Reading a nanobody interface with a GntR-type protein, one variant at a time

The target is an HTH gntR-type domain-containing protein from Actinomycetes, or possibly one domain of it: MGDSRPVYQRIADDLRRRIDEGGLAVGDRIPSRSELKRAYAASDQTVDRAVRVLKAAGYAEGQFGRGVFVTDRVPLGSLLRSTGAVDSPFAARMTARDTVLTWEASSSEVCVPERIADRLRIGPGERVLCTQYEYLANRHPVQLATSWEPLAITEGTDVVLPERGPYARRGVRGRLAAIGIRVVRAQELVGSRPATTPEAEALGCAAGQCVTVVERTHFDGDGRAVETSDIVVRADRWRLEYDIPFTS

The starting binder is a nanobody (VHH): EVQLQASGGGLVQAGGSLRLSCAASGSIRFLVEIAWYRQSPGKERELVAKSIGGKPDYADSVKGRFTISNDAAKNTVDLQMNSLKPEDTAVYYCNADYVEDLLLVDDVQDVWGQGTQVTVSS

Backbone model:
């Protein structure tokens, strides 16, 4: 079957495979631009893009004036699932970085999808605010999310739109607190699957890249579900870390 | 725990300059926003300048006179205040919004520094 992937992606995947299989060892130089152009009958732009993909994936690093070399891969980042953990070994490795987090958000009022109604324990035909998020760390895509909030809770308040008004950018817990709703519990269901084509484009990864999917539902003190989300991160970049204290 | 400390306040003549600095103890893993606020006697605290993703935004009353910037060498966020006026007299506070983790963006935290007094005499 013909390979439908863009040429730059085929080049990057081939180099990654060679590194994974040990054909290129840590500290080896990857083939030069000239060699890659010849091997794949590709343009300068195509080869440069393939090398950027390989470097962005953590497989290689440029050394000024000397070429691009296979790196000792940096351990995966950790996403802490236990708030209040004092010392995560992986978080400590990242603490010296000024990581600036930004996001784009798009909100719309919709009738609740059936699977979301089940999570929120609300009826068919009820309205929710659906917000789609794309998160960037230092301008690189790192996380996608879709959040659903019952409009019966937030309609007519200053917190109905997560990214507008006086409580913009506070997150769902901070926003709901402003109207007297305290989120006291979260439940997460964690799975994995291949990224969809739109997810791969938004996350800047290959089609079919494995992603971790977190379905998170927030509950108030009366057990009411006040928000639910689908959260998607690259599984080749992030691990979920749990530090679970046991009492006595 | 992240804590902020604002410094650099003082007494200055109208038309003068001051540079305020905001330093963090500890590390902020995912910074969302950093801002400077001020509070004059008898008034509510007001936003002076903020930086989201490195993009500055200023209150109208200080545009062209104040500049927010990052000093990577000192790991501080500074507010350069030029052409100071008596109406700039206030206690100045720095504030940071952050998240502990990417999966915790639904719980944006904030932290405030102690204020630093700026007094502009006529």
């Amino acid at each position: 079957m013909g390979d439908s992937r863009p040429v730059y992606q085929r080049i990057a995947d081939d180099l990654r495979r060679r590194i994974d299989e040990g054909g290129l060892a840590v500290g080896d130089r990857i083939p030069s631009r000239s060699e890659l152009k010849r091997a794949y009958a590709a343009s300068d732009q195509t080869v440069d893009r393939a090398v950027r993909v390989l470097k962005a994936a953590g497989y290689a690093e440029g050394q000024f004036g000397r070429g691009v070399f296979v790196t000792d891969r940096v351990p995966l980042g950790s996403l802490l699932r236990s708030t209040g953990a004092v010392d995560s070994p992986f978080a400590a490795r990242m603490t010296a970085r000024d990581t600036v987090l930004t996001w784009e958000a798009s909100s719309s009022e919709v009738c609740v999808p059936e699977r979301i109604a089940d999570r929120l324990r609300i009826g068919p035909g009820e309205r929710v605010l659906c917000t789609q998020y794309e998160y960037l760390a230092n301008r690189h895509p790192v996380q996608l999310a879709t959040s659903w909030e019952p409009l019966a809770i937030t309609e007519g308040t200053d917190v109905v739109l997560p990214e507008r008004g006086p409580y913009a950018r506070r997150g769902v817990r901070g926003r709901l607190a402003a109207i007297g709703i305290r989120v006291v519990r979260a439940q997460e269901l964690v799975g994995s699957r291949p990224a969809t084509t739109p997810e791969a484009e938004a996350l800047g990864c290959a089609a079919g890249q494995c992603v971790t999917v977190v379905e998170r539902t927030h509950f108030d003190g009366d057990g009411r579900a006040v928000e639910t989300s689908d959260i998607v991160v690259r599984a080749d970049r992030w691990r979920l870390e749990y530090d679970i204290p046991f009492t006595s | 725990e992240v804590q902020l400390q604002a410094s650099g306040g003082g007494l200055v003549q109208a038309g003068g300059s001051l540079r305020l600095s905001c330093a963090a103890s500890g590390s902020i893993r995912f910074l969302v926003e950093i801002a400077w606020y001020r509070q004059s006697p008898g008034k509510e605290r007001e936003l002076v300048a903020k930086s989201i993703g490195g993009k500055p935004d200023y209150a109208d009353s200080v545009k062209g006179r104040f500049t927010i910037s990052n000093d990577a060498a000192k790991n501080t966020v500074d507010l350069q205040m030029n052409s100071l006026k008596p109406e700039d007299t206030a206690v100045y506070y720095c504030n940071a919004d952050y998240v502990e983790d990417l999966l915790l963006v639904d719980d944006v935290q904030d932290v405030w520094g102690q204020g630093t007094q700026v007094t502009v005499s006529s």

The site on the target combines hydrophobic strand residues, including L79, L101, W103, V142 and W238, with the arginines R81, R169, R170, R173 and R216. The binder meets it mainly through its CDR1 and CDR3 loops. Numbering runs sequentially along each chain rather than by an antibody scheme, and every mutation is in the binder. The structures and outcomes described here are all computed predictions, not measurements. Each variant is built from and compared with the working design, the best one so far.

What does F30L do in CDR1, where the phenylalanine rests against target T99 and L101?

Result: The mutation is predicted to be neutral, and the working design stays. L30 touches target F90 instead, while binder R29 loses its hydrogen bond to the backbone of target S78. One hydrophobic contact may simply stand in for another.

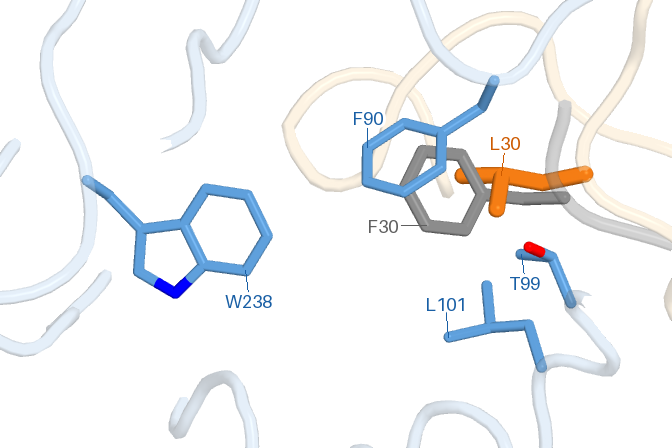
F30L is shown near target F90, T99 and L101, with the old side chain gray, the new one orange and target residues blue. These views use one predicted model apiece and draw its polar contacts as dashes; the description keeps to bonds found in a majority of the models.

How do R29A, F30Y and E33P fare together in CDR1? Binder R29 bonds to the backbone of target S78 and touches M94, F30 lies on target T99 and L101, and E33 only grazes target R169.

Result: The predicted effect is strongly negative, and the variant is dropped. No reliable binding arrangement emerges. Losing the arginine's reach or stiffening the loop with proline could matter, but the mutations cannot be judged separately.

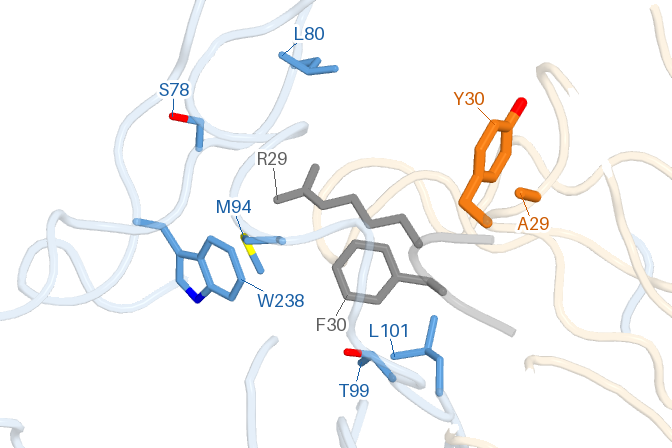
F30Y and R29A are laid onto the earlier design's pose near target S78, M94, T99 and L101.

What follows from combining F30G with the CDR3 mutations L104N and D106E? Binder F30 contacts target T99 and L101, and L104 touches target T83. D106 pairs its backbone with target V172 and R173 and hydrogen-bonds to H218.

Result: The modelled interface deteriorates sharply, with no dependable placement for the binder, so nothing is kept. Glycine removes a packing surface and glutamate lengthens a closely fitted side chain. Either might contribute, though neither is isolated.

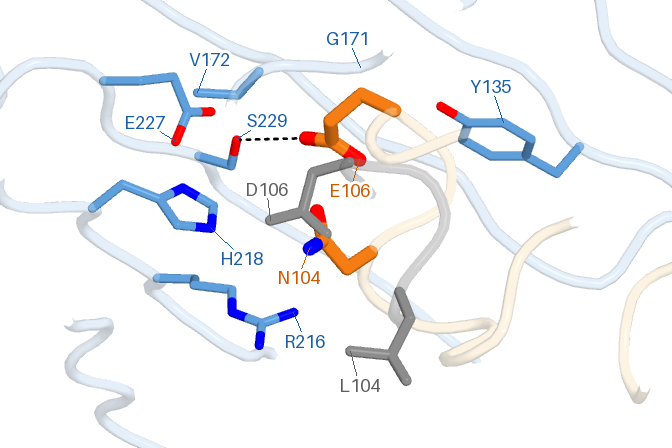
D106E and L104N are shown with target V172, R216 and H218.

Can tyrosine replace aspartate in D101Y? This CDR3 residue sits against target L79 and L80 and hydrogen-bonds to the L80 backbone.

Result: The mutation is predicted to be harmful and is discarded. Y101 still touches target L80 but no longer bonds to it. The hydrogen bonds from binder R29 to target S78 and from binder L102 to target Q143 also disappear. A bulky ring probably cannot reproduce the short side chain's fit along this strand.

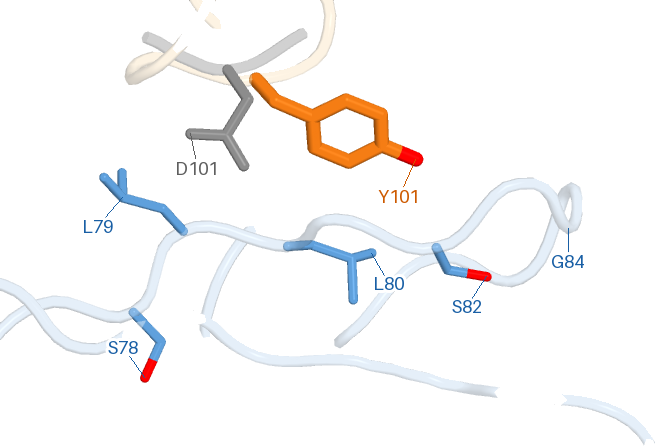
D101Y is shown beside target S78, L79 and L80.

What about S27K, at a CDR1 serine that just brushes target T95 and A96?

Result: This is predicted to be harmless but no gain, so serine remains. K27 makes only glancing contact with target A92, T95 and A96, as might be expected at an interface's rim. Elsewhere, binder D106 gains contact with target R173, and V105 loses contact with target W103.

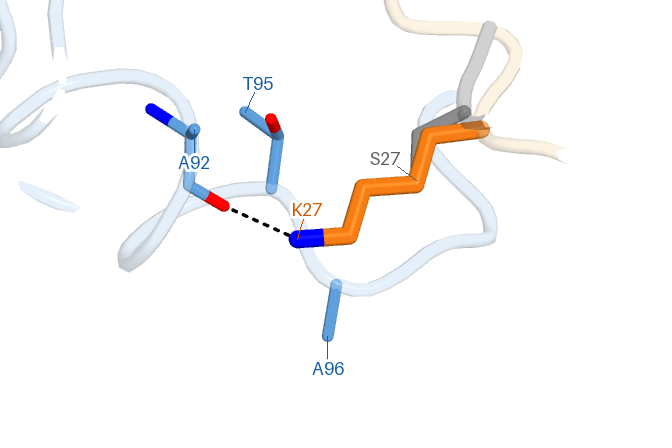
S27K is shown near target A92, T95 and A96.

How does the set L31E, V99I and L102I compare? Binder L31 in CDR1 forms backbone hydrogen bonds with target T99 and L101. In CDR3, V99 skims target L101, while L102 nestles among target L79, L101, V142 and W238 and bonds through its backbone to Q143.

Result: The set is predicted to be highly deleterious and is rejected. The binder finds no convincing position. The most drastic chemical change is the charge at 31, which might disturb the backbone pairing, but that remains a guess.

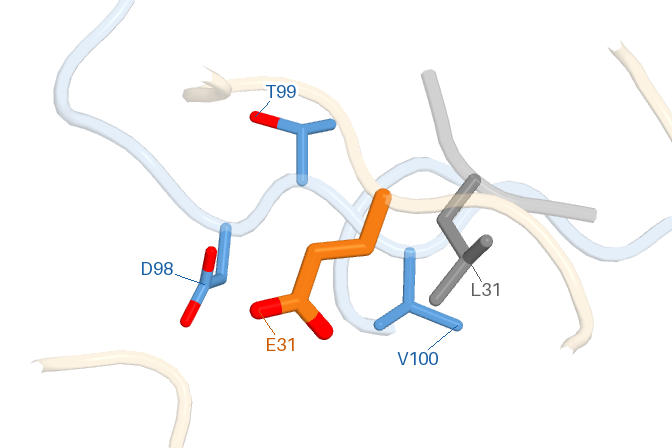
L31E is laid onto the earlier design's pose beside target D98, T99 and V100.

Does the branching of a side chain matter in L103I? This CDR3 leucine contacts target L79, R81 and I231, and its backbone bonds to R216.

Result: The predicted effect is neutral, and leucine stays. I103 touches the same L79, R81 and I231 but lacks the bond to target R216. Similar hydrophobic bulk appears to be enough here.

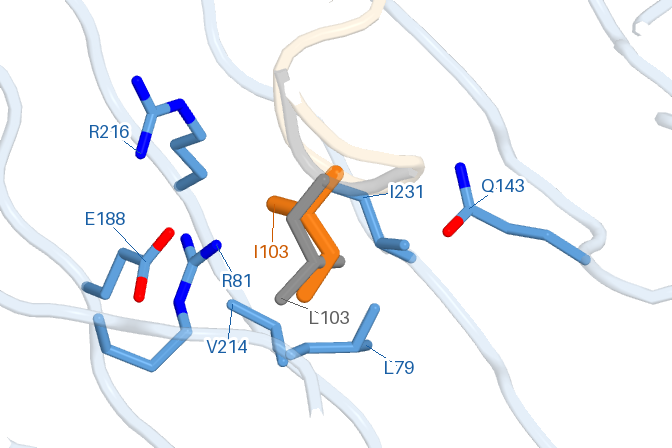
L103I is shown among target L79, R81, R216 and I231.

What happens with L104R, at the CDR3 leucine that leans on target T83?

Result: The modelled interface improves, and L104R enters the working design. R104 lies close to target R81, a pairing of like charges that does not explain the gain. Binder D106 now contacts target R216, while V105 loses target W103. The benefit may come from a small adjustment of the loop.

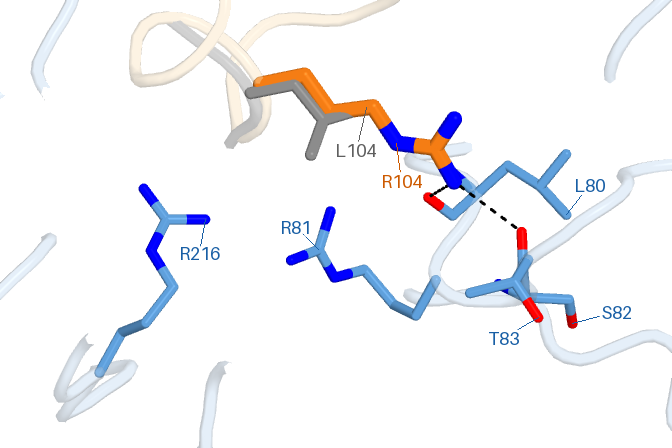
L104R is shown near target R81, T83 and R216.

Can a small polar residue serve in L102S? In the working design, this leucine fits against target L79, V142 and W238, with its backbone bonded to Q143.

Result: The mutation is predicted to be very harmful and is not kept. No trustworthy complex emerges. As the only change, it suggests that this hydrophobic patch needs a sizeable nonpolar side chain to cover it.

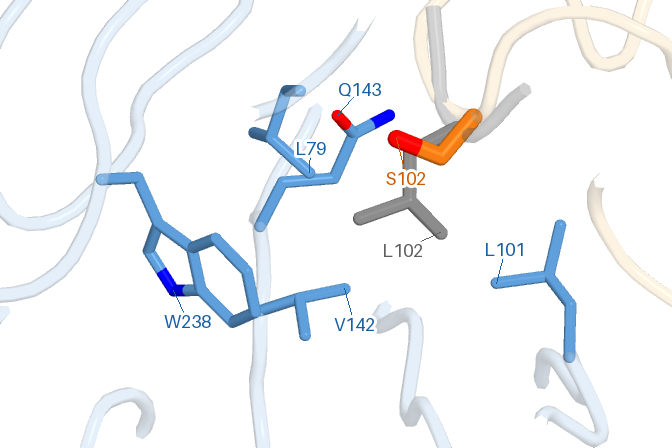
L102S is shown with target L79, V142, Q143 and W238.

What does D101Q do? The aspartate now touches target L79, bonds to the L80 backbone and forms a salt bridge with R81.

Result: The modelled interface deteriorates greatly, so aspartate is retained. Q101 holds no consistent contact with the target. Binder D106 also loses target R216, and V108 loses its backbone pairing with target R170. Glutamine removes the charge and adds length, and the extra length may put its amide out of register with the L80 backbone.

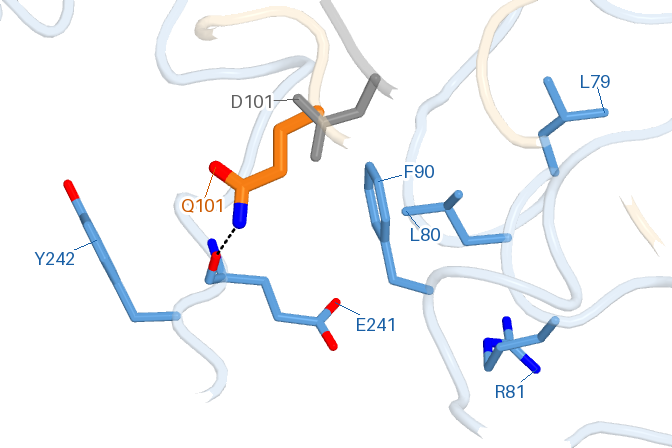
D101Q is shown beside target L79, L80 and R81.

How do R29Q, R104T and D107Y behave as a group? Binder R29 bonds to the backbone of target S78, R104 sits near target R81, and D107 in CDR3 forms a salt bridge with target R173.

Result: The predicted effect is negative, and the working design is unchanged. Q29 touches target M94, T104 hardly reaches target R81, and Y107 lies against target R173 and G174 without the salt bridge. Binder D106 loses target R216 too. The missing charge pair is a plausible cost, though its share is unknown.

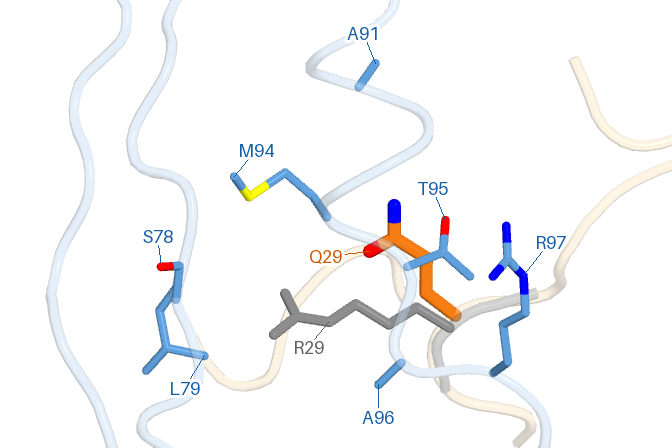
R29Q is shown near target S78, M94 and T95.

What comes of D101H, R104L and D106N? Binder D101 engages target L79, L80 and R81, and R104 also neighbours R81. D106 pairs with the backbone of target V172 and R173 and contacts R216 and H218.

Result: The combination is predicted to be severely deleterious and is abandoned. The binder cannot be placed with confidence. The variant removes acidic groups beside target arginines and undoes the earlier change at 104, so several causes are possible.

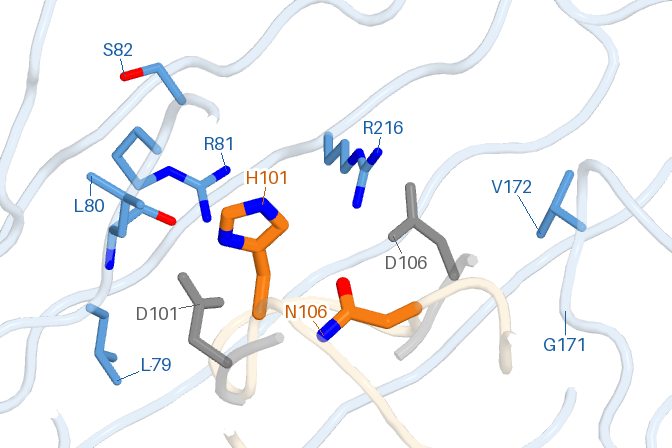
D106N and D101H are shown with target L80, R81, V172 and R216.

And D101N, L102I and R104N? Binder D101 bonds to the backbone of target L80 and pairs with R81, L102 covers target L79, V142 and W238, and R104 faces target R81.

Result: The set is predicted to be beneficial, and all three mutations join the working design. N101 gives up the salt bridge but keeps the L80 bond, I102 preserves leucine's contacts, and N104 hydrogen-bonds to target R81. Binder V32 gains a backbone bond to target R169. Against this, binder R29 loses its bond to target S78, L103 its contact with target I231, and V108 its backbone pairing with target R170.

Replacing a like charge with a hydrogen bond may help, but no single mutation can take the credit. I102 and N104 each appeared in an earlier rejected set, which shows why a group's outcome cannot be assigned to every member.

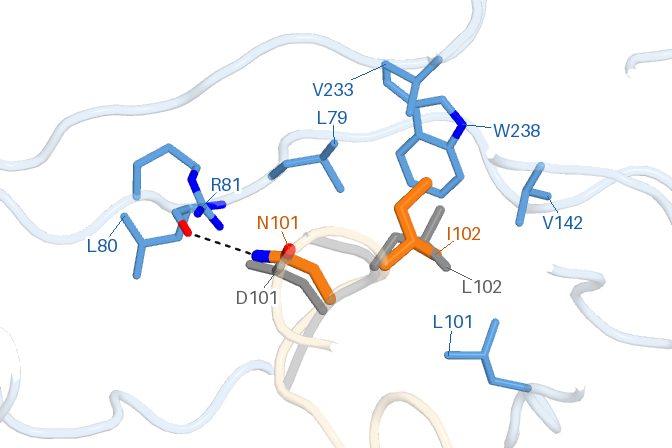
L102I and D101N are shown with target L79, L80, R81, V142 and W238.

What does N104V do at the asparagine bonded to target R81?

Result: The predicted effect is strongly negative, and asparagine stays. V104 has no lasting target contact, and the binder shifts. Binder V32 and I52 (in CDR2) lose their bond and contact, respectively, with target R169, and N101 leaves target L79. Gains between binder D106 and target R173 and between binder V108 and target R170 do not compensate. Valine cannot make the side-chain hydrogen bond, and its short, branched shape may also suit the loop poorly.

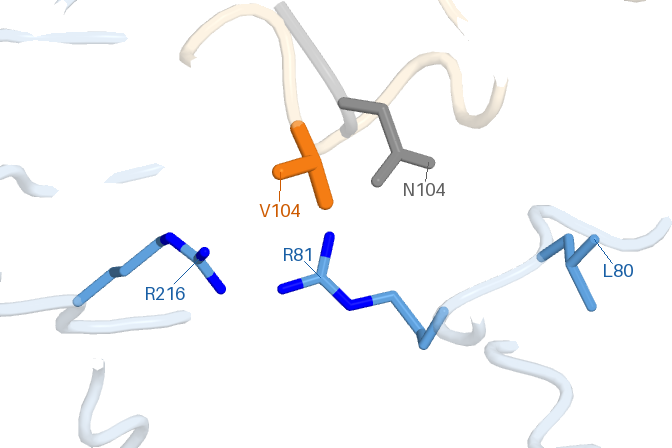
N104V is shown near target L80, R81 and R216.

How do R29L, F30G and L103F fare? Binder R29 now rests on target F90, and F30 on target T99 and L101. L103 contacts target L79 and R81 and bonds through its backbone to R216.

Result: The modelled interface deteriorates markedly, and the variant is set aside. The binder shifts, with L29 touching target T95 and G30 scarcely meeting target T99. F103 reaches target L79, V142, Q143, V233 and W238 and bonds through its backbone to R81. Binder N75 gains a bond to target D98, but I102 loses its bond to target Q143. The ring may be intruding on the patch that I102 uses while CDR1 loses packing, though these effects are not separable.

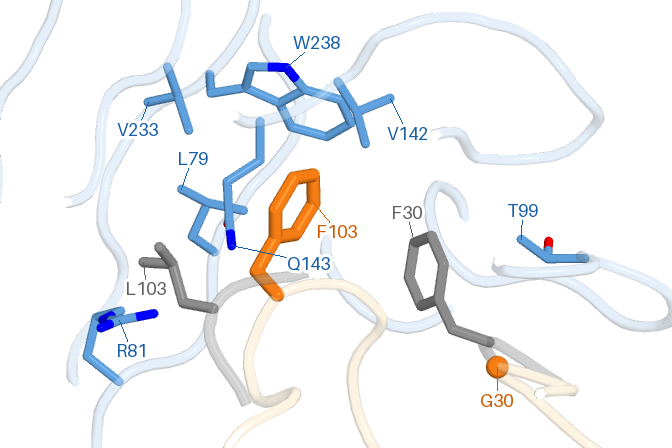
L103F and F30G are shown with target L79, T99, V142 and W238.

The best design overall carries D101N, L102I and L104N relative to the start: EVQLQASGGGLVQAGGSLRLSCAASGSIRFLVEIAWYRQSPGKERELVAKSIGGKPDYADSVKGRFTISNDAAKNTVDLQMNSLKPEDTAVYYCNADYVENILNVDDVQDVWGQGTQVTVSS

It is predicted to be far better than the starting nanobody, with moderate confidence in its modelled interface.

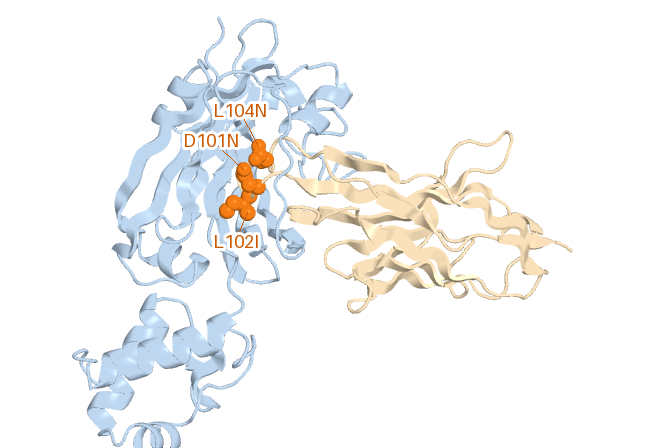
The whole final complex is shown with the target pale blue, the binder pale orange and the side chains that differ from the start as orange spheres.

For this target, the predictions favor a CDR3 that mixes hydrophobic and polar contacts. Binder position 102 needs a nonpolar residue such as leucine or isoleucine against target L79, V142 and W238, and either residue also suits 103. Position 101 favors a short aspartate or asparagine that bonds to the target L80 backbone. At 104, arginine is preferred to leucine, and asparagine bonded to target R81 is much preferred to valine.

The best model also keeps binder D97, D106 and D107 paired with target R170, R216 and R173, respectively, and CDR1 anchored by the backbone of L31 and a hydrophobic residue at 30. Evidence for these comes mostly from contacts and combined mutations, so it is less direct. The predictions argue most clearly against serine at 102, glutamine or tyrosine at 101, and valine at 104. Glycine at 30 and replacements of D106 or D107 appear only in unfavorable combinations and call for caution.